# Editing a minibinder against an archaeal HIT domain-containing protein

The target is a HIT domain-containing protein from Archaea.

Target sequence: MVFKKWLRALGKLKYVQGDDRPDVECILCAVKDDDERVKSLKVYQDEICFVSLNLYPYNPGHLMVVPNRHIKSLRKLSKEESIHIFRTIQGLQKLLDKLYSPHGYNIGVNEGKNAGGSIEHLHVHIVPRYGAELGYIDIVGKTRIVVEGLESVLKKINENIDDFLNPDFYTNF

Starting binder: QSPLELERELMPRAARLARDFLARDPDPEKAAEYLVEEFGAAEGRPISDDAYMVYIFDPETGDVVVNVFLEKLQ

The two are predicted to dock like this:
Amino acid sequence: MVFKKWLRALGKLKYVQGDDRPDVECILCAVKDDDERVKSLKVYQDEICFVSLNLYPYNPGHLMVVPNRHIKSLRKLSKEESIHIFRTIQGLQKLLDKLYSPHGYNIGVNEGKNAGGSIEHLHVHIVPRYGAELGYIDIVGKTRIVVEGLESVLKKINENIDDFLNPDFYTNF
Amino acid sequence: QSPLELERELMPRAARLARDFLARDPDPEKAAEYLVEEFGAAEGRPISDDAYMVYIFDPETGDVVVNVFLEKLQ
């Protein structure tokens, strides 16, 4: 969850960026359908779900698993969807273990506006957590500095994700 | 200029500016504010009481190019 207490004091870019929503009914459905009206950070898709980077990540490697079907709650997933999505999460943890060597994960959903969910289409966050051993770290004044380029992250994930999310992986479940 | 070329320009500058500020004033919130001012096309968000994100954008497209994580160590 993003704390809002000083967001306005820090950000000028929302005005320049326009903070405009694309003219689509659901941004995540549009990403699923490769609609050109939305910015997509999608790195994987099959017949059940897709995987995307978060545009505003909380930590390096923050991914989302999104069911292709437009549903708003975990309770609406079919048995088959539930199994496949959980298997996909397992594969993504193995991928992120290879690429980032995190020390742990926060995995979950924010359903409803009171839980911080701004997009109603169900999406499962996978947020890696790191210790002091994260490779590109500088520590100054007891402050950890991590700088990460979005294109480099996309490239790194795209080059590796099929080793972890492929037909053999799902078949051996 | 490609997004990857812009990223390669912005990443070292972001790292240097953050390091230089924190060497003088070890306050990650103020460091995040400083980065936003220096880049202009940037947005800062608190992640927790001790952690901040700065998203640095391509000013022509509005796309995210570089993220800077600043976390106070205990």
């Amino acid at each position: 969850m993003v704390f809002k207490k000083w967001l306005r004091a820090l950000g000028k870019l929302k005005y320049v960026q326009g903070d405009d929503r694309p003219d689509v009914e659901c941004i995540l459905c549009a990403v699923k359908d490769d609609d050109e009206r939305v910015k997509s950070l999608k790195v994987y898709q099959d017949e059940i779900c897709f995987v995307s980077l978060n545009l505003y990540p909380y930590n390096p490697g923050h991914l989302m698993v999104v069911p292709n079907r437009h549903i708003k709650s975990l309770r609406k997933l079919s048995k088959e969807e539930s199994i496949h999505i959980f298997r996909t999460i397992q594969g993504l943890q193995k991928l992120l273990d290879k690429l980032y060597s995190p020390h742990g994960y926060n995995i979950g959903v924010n359903e409803g506006k009171n839980a911080g969910g701004s997009i109603e289409h169900l999406h499962v966050h996978i947020v890696p957590r790191y210790g002091a051993e994260l490779g590109y770290i500088d520590i100054v004044g007891k402050t950890r500095i991590v700088v990460e380029g979005l294109e480099s992250v996309l490239k790194k994930i795209n080059e590796n994700i099929d080793d972890f999310l492929n037909p053999d992986f799902y078949t051996n479940f | 200029q490609s997004p990857l070329e812009l990223e390669r320009e912005l990443m070292p500058r972001a790292a240097r500016l953050a390091r230089d500020f924190l060497a003088r004033d070890p306050d990650p919130e103020k460091a995040a504010e400083y980065l936003v001012e220096e880049f202009g096309a940037a947005e800062g968000r608190p992640i927790s009481d001790d952690a901040y994100m700065v998203y640095i954008f391509d000013p022509e497209t509005g796309d995210v190019v570089v993220n800077v994580f600043l976390e106070k160590l205990q």

Every structure and outcome here comes from a computational prediction, and none from an experiment.

## Alanine 32 to valine, valine 66 to lysine

In the binder, Ala32 in helix 2 makes no lasting target contact, while Val66 in strand 3 grazes target residues Val147 to Gly149. What do larger side chains do here?

Predicted binding is weaker than for the starting design, and the binder cannot be placed reliably. Either crowding or the added charge could be responsible.

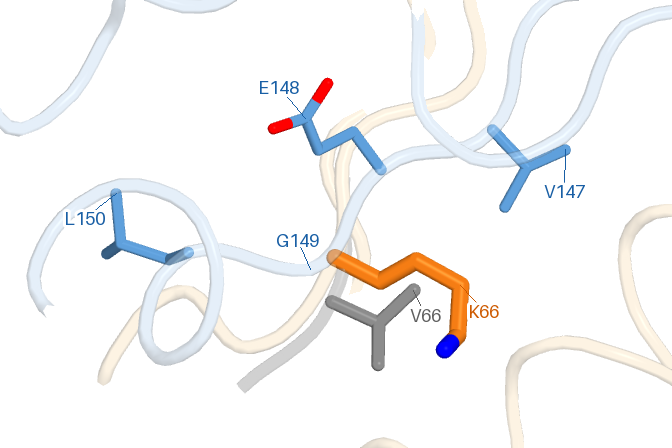
Valine 66 to lysine near target Val147 to Leu150, with the old side chain gray, the new one orange and target residues blue. Each close-up shows one of several predicted models, with close polar atoms joined by dashes; the text counts only contacts that most of the models share.

## Glutamate 7 to histidine, proline 46 to methionine

Binder Glu7 in helix 1 hydrogen-bonds to the target backbone from Leu150 to Ser152, and Pro46 in strand 1 rests against target Phe3 and Trp6. How do histidine and methionine compare?

Predicted binding is reduced, with no dependable arrangement to inspect. Glutamate suits the exposed backbone NH groups where a helix begins, so losing it may matter.

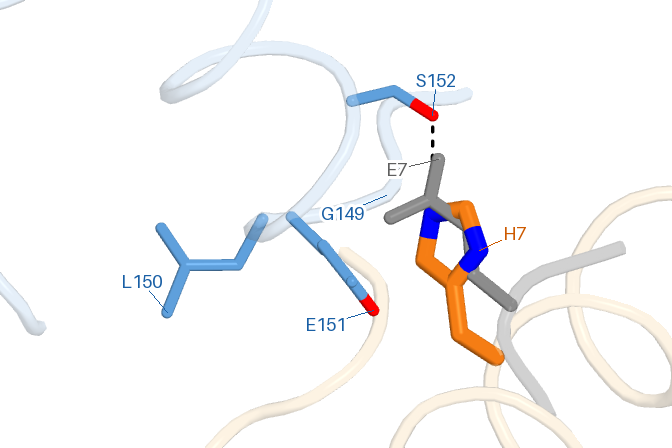
Glutamate 7 to histidine, beside target Gly149 to Ser152.

## Glutamate 7 to threonine, arginine 45 to leucine

Binder Glu7 also bonds to the side chain of target Ser152, while Arg45 in strand 1 lies against target Tyr56. What if both become shorter and neutral?

By the model, this candidate is less likely to bind, and its placement is uncertain. Threonine may be too short to replace glutamate's bonds, though leucine could also contribute.

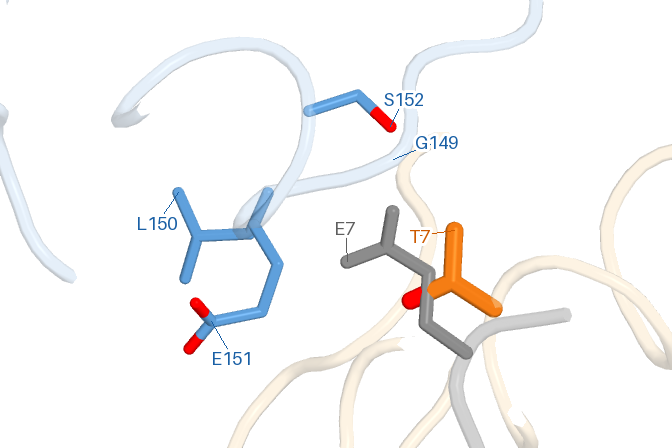
Glutamate 7 to threonine, beside target Gly149 to Ser152.

## Proline 46 to valine, asparagine 67 to isoleucine

Binder Pro46 touches target Phe3 and Trp6, and Asn67 in strand 3 pairs with the backbone of target Glu148. What do branched side chains bring?

Predicted binding is improved, making this the current lead. The binder shifts, Ile67 keeps the pairing, and Val46 meets target Leu10 and bonds to the backbone of Arg8. Unlike proline, valine has a backbone NH, which may help strand pairing, but neither edit is tested alone.

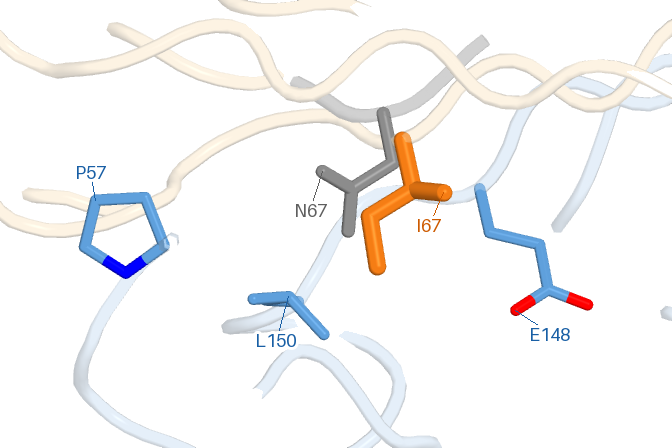
Asparagine 67 to isoleucine, near target Pro57, Glu148 and Leu150.

## Valine 46 to lysine, isoleucine 67 to arginine

Binder Val46 and Ile67 make backbone bonds to target Arg8 and Glu148, respectively. How does positive charge fare at both sites?

The pair is predicted to destabilize the complex. In a shifted arrangement, Arg67 forms a salt bridge with target Glu148 and bonds to the backbone of Asn54, but Lys46 has no consistent partner. That loss may outweigh the new bonds.

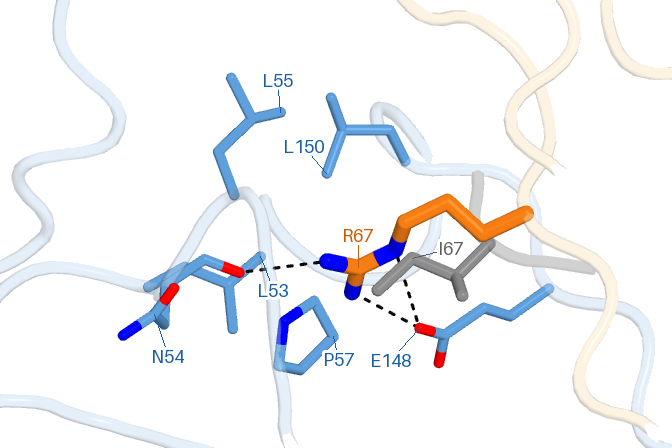
Isoleucine 67 to arginine, near target Asn54, Pro57 and Glu148.

## Valine 46 to lysine, phenylalanine 57 to valine

Binder Val46 sits against target Arg8 and Leu10, and Phe57 in strand 2 against target Tyr15. What happens when lysine is combined with removal of the ring?

Predicted binding is weaker. Lys46 only brushes target Met1 and Phe3, and Val57 loses target Tyr15, just reaching Leu13. Looser packing at either site could explain the result.

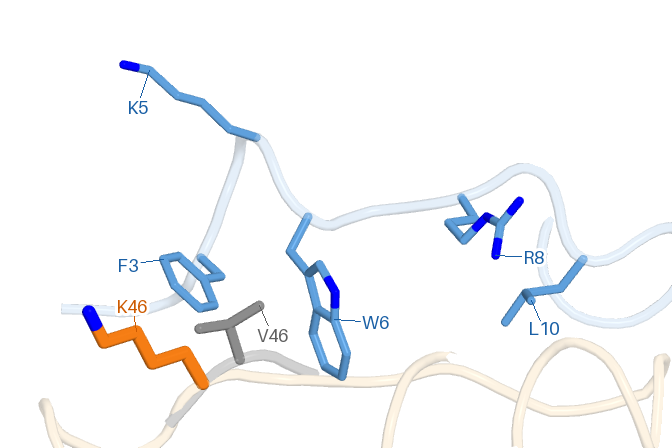
Valine 46 to lysine, near target Phe3, Arg8 and Leu10.

## Valine 46 to lysine, glutamate 71 to glutamine

Binder Val46 pairs with target Arg8, while Glu71 in strand 3 hydrogen-bonds to target Tyr130 and forms a salt bridge with Arg144. What follows from adding one charge and removing another?

Predicted binding is reduced. The binder moves, Gln71 trades the salt bridge for a hydrogen bond, and Lys46 finds no lasting contact. Lysine at 46 is common to three weaker candidates, which makes it the likelier cause.

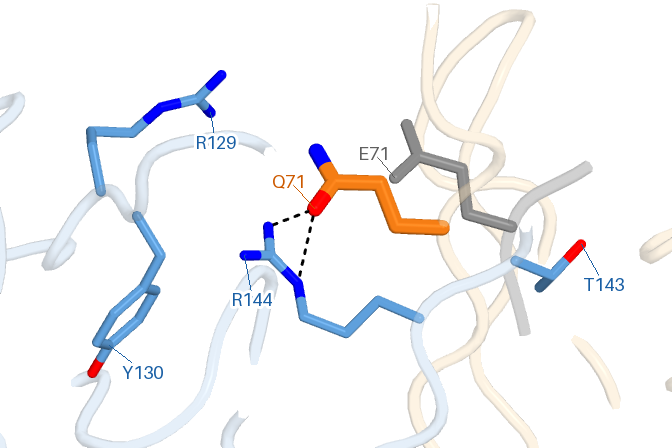
Glutamate 71 to glutamine, near target Tyr130 and Arg144.

## Glutamate 7 to tyrosine, glycine 40 to glutamine

Binder Glu7 bonds to target Glu151 and Ser152, and Gly40, in a loop, skims target Tyr15. How is extra bulk received?

The model finds this candidate far less likely to bind and cannot settle on a placement. Every replacement of Glu7 has accompanied such uncertainty, suggesting an anchoring role, although losing glycine's flexibility may also hurt.

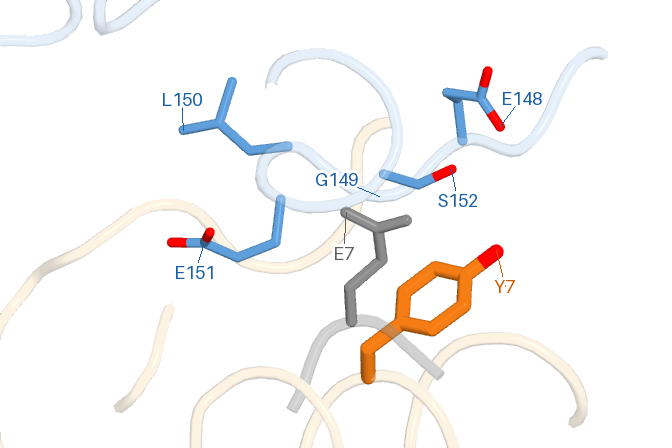
Glutamate 7 to tyrosine, beside target Glu148 to Ser152.

## Glutamate 37 to arginine, glutamate 43 to leucine

Binder Glu37 in helix 2 has no regular target partner, and Glu43 in strand 1 touches target Leu13. Does replacing these acids matter?

Predicted binding is essentially unchanged, so the current lead stays. The binder shifts, with Arg37 still free of the target and Leu43 grazing target Trp6. Neither acid appears essential.

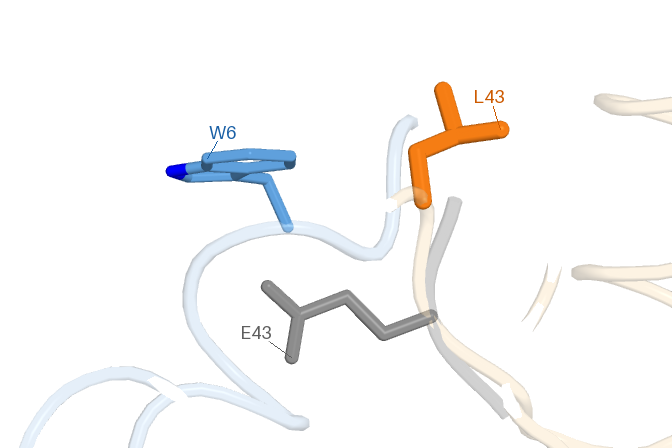
Glutamate 43 to leucine near target Trp6, with the old binder overlaid on the new pose.

## Isoleucine 67 to asparagine, glutamate 71 to glutamine

Binder Ile67 pairs with target Glu148, and Glu71 engages target Tyr130 and Arg144. What if asparagine returns and glutamine is tried with Val46 in place?

Predicted binding is much stronger, and this becomes the current lead. Asn67 keeps the backbone bond, while Gln71 bonds to the backbone of target Tyr130 and stays paired with Arg144. Glutamine can donate a hydrogen bond to a backbone carbonyl, which glutamate cannot. That may help, though asparagine could share the credit.

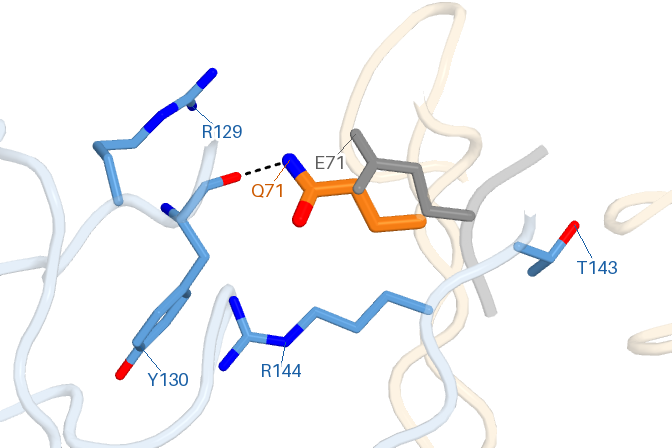
Glutamate 71 to glutamine, near target Arg129, Tyr130 and Arg144.

## Proline 26 to histidine, asparagine 67 to valine

Binder Pro26, in a loop, touches target Gly141, and Asn67 meets target Glu148 through its backbone. How much do these side chains matter?

Predicted binding is greatly reduced. Both contacts survive, and Val67 adds packing against target Glu148, so the contacts offer little explanation. Proline may be holding the loop in shape.

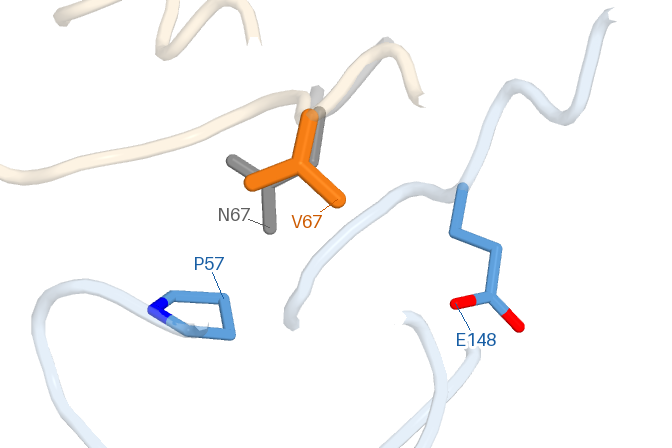
Asparagine 67 to valine, near target Pro57 and Glu148.

## Glutamate 33 to isoleucine, glutamine 71 to leucine

Binder Glu33 in helix 2 lies against target Trp6 and Leu10, and Gln71 bonds to the backbone of target Tyr130. What do nonpolar replacements do?

They are predicted to destabilize the complex. Ile33 loses touch with the target, while Leu71 rests against target Tyr130 and Arg144 without a side-chain hydrogen bond. Either loss could be the cause.

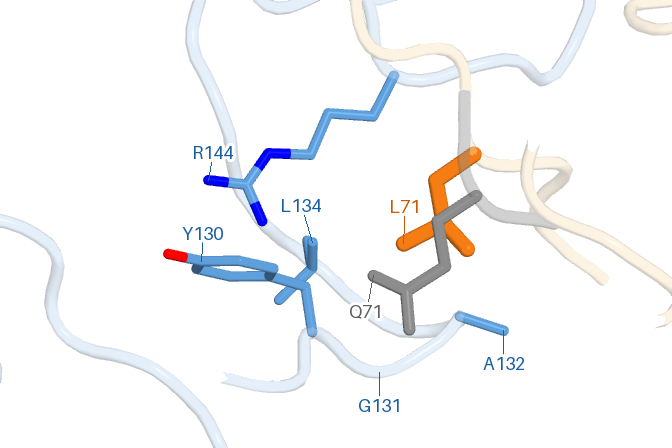
Glutamine 71 to leucine, near target Tyr130, Ala132 and Arg144.

## Proline 3 to alanine, isoleucine 47 to threonine

Binder Pro3 in helix 1 touches target Glu151, and Ile47 in strand 1 touches target Tyr58. How do smaller residues fare?

This candidate is more likely to bind, by the model, and becomes the current lead. Both contacts persist, and Thr47 adds a hydrogen bond to the backbone of target Tyr58. Threonine's hydroxyl on a branched frame plausibly helps, though alanine's share is unknown.

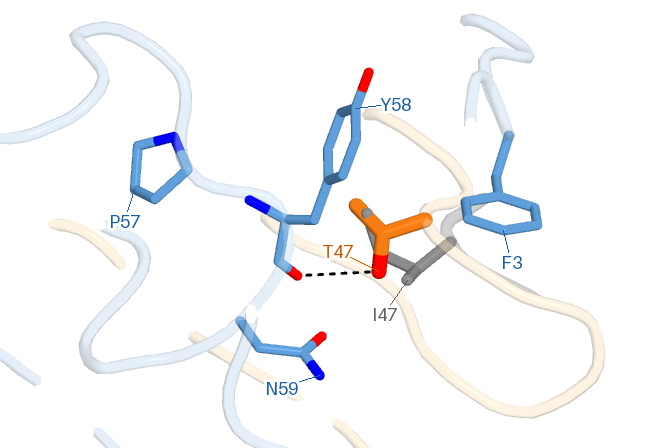
Isoleucine 47 to threonine, near target Pro57, Tyr58 and Asn59.

## Asparagine 67 to proline, glutamine 71 to glutamate

Binder Asn67 pairs with target Glu148, and Gln71 bonds to target Tyr130 and Arg144. What do a ring and a restored charge do to this strand?

Predicted binding is far weaker. Pro67 keeps a backbone bond and adds packing, while Glu71 regains the salt bridge but loses target Tyr130. Binder Thr47 also leaves target Tyr58. Proline may strain the strand, compounding the lost hydrogen bonds.

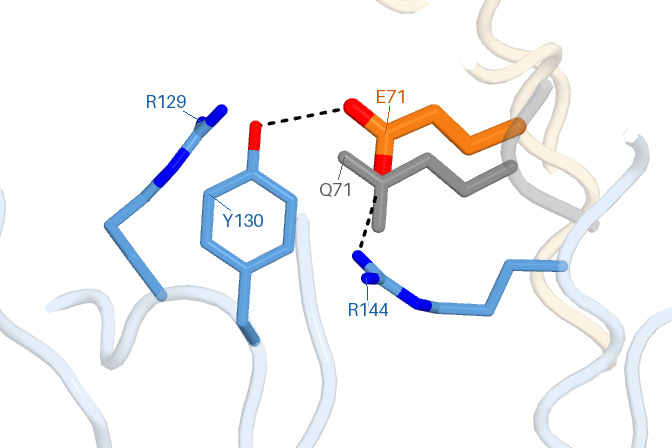
Glutamine 71 to glutamate, near target Tyr130 and Arg144.

## Arginine 19 to leucine, tyrosine 55 to histidine

Binder Arg19 in helix 1 forms a salt bridge with target Asp138, while Tyr55 in strand 2 touches target Tyr56 and bonds to the backbone of Pro57. How do shorter side chains compare?

Predicted binding is reduced. Leu19 contacts target Val140 and Ile145 without the salt bridge, and His55 retains only target Tyr56. The remaining packing probably cannot make up for the polar bonds.

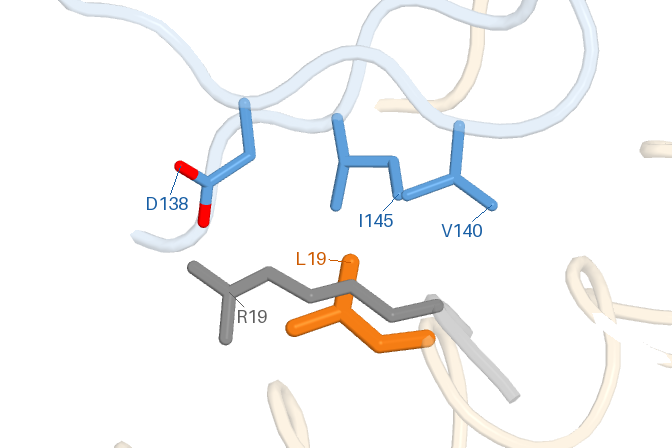
Arginine 19 to leucine, near target Asp138, Val140 and Ile145.

## Phenylalanine 69 to isoleucine, lysine 72 to glutamine

In binder strand 3, Phe69 nestles among target Asn59, Pro60, Tyr130 and Val146, while Lys72 skims target Lys142 and Thr143. What changes without the ring and the charge?

The edits are predicted to destabilize the complex greatly. Ile69 keeps its backbone bond but no longer reaches target Asn59 or Tyr130. Gln72 stays as peripheral as lysine, so the missing ring is the likelier cause.

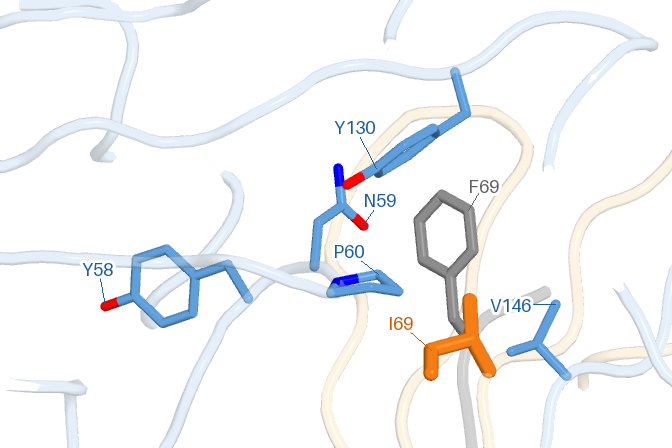
Phenylalanine 69 to isoleucine, among target Asn59, Pro60, Tyr130 and Val146.

## Threonine 47 to isoleucine, phenylalanine 57 to leucine

Binder Thr47 bonds to the backbone of target Tyr58, and Phe57 lies against target Tyr15 and Tyr56. How do aliphatic side chains serve here?

Predicted binding is weaker. Ile47 touches target Tyr58 without the hydrogen bond, and Leu57 has no lasting partner. Both losses may contribute.

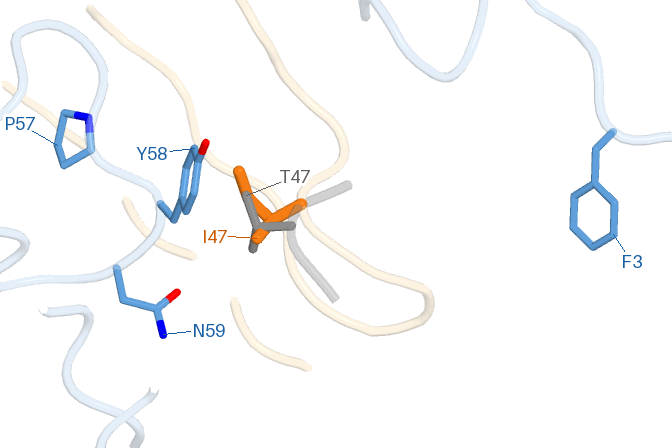
Threonine 47 to isoleucine, near target Pro57, Tyr58 and Asn59.

## What this target wants from a binder

The best design carries proline 3 to alanine, proline 46 to valine, isoleucine 47 to threonine and glutamate 71 to glutamine. Its predicted binding is much stronger than the starting design's, and its interface is modelled with confidence.

Final binder: QSALELERELMPRAARLARDFLARDPDPEKAAEYLVEEFGAAEGRVTSDDAYMVYIFDPETGDVVVNVFLQKLQ

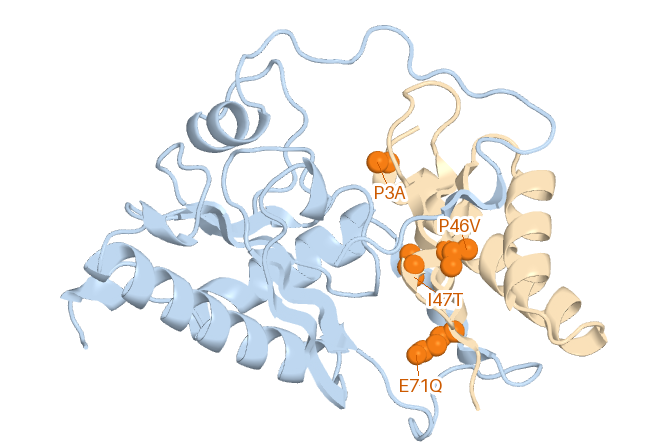
The final complex, with the target pale blue, the binder pale orange and side chains that differ from the start as orange spheres.

The predictions favor a binder whose strand 3 and adjoining loop pair with the target backbone from Lys142 to Leu150, while binder Met11, Ala18 and Leu22 cover target Val147 and Ile145. Because edits came in pairs, individual preferences are inferences. Along that strand, they point to asparagine at 67, an aromatic ring at 69 and a neutral amide at 71.

Elsewhere on the binder, the predictions favor glutamate at 7 for the start of a target helix, arginine at 19 for target Asp138, valine at 46 for the target's N-terminal strand, threonine at 47 for the backbone of target Tyr58, and Tyr55 and Phe57 beside target Tyr56. They argue against lysine at 46, proline or valine at 67, shrinking the aromatic side chains, and trading well-placed hydrogen bonds for nonpolar contact alone.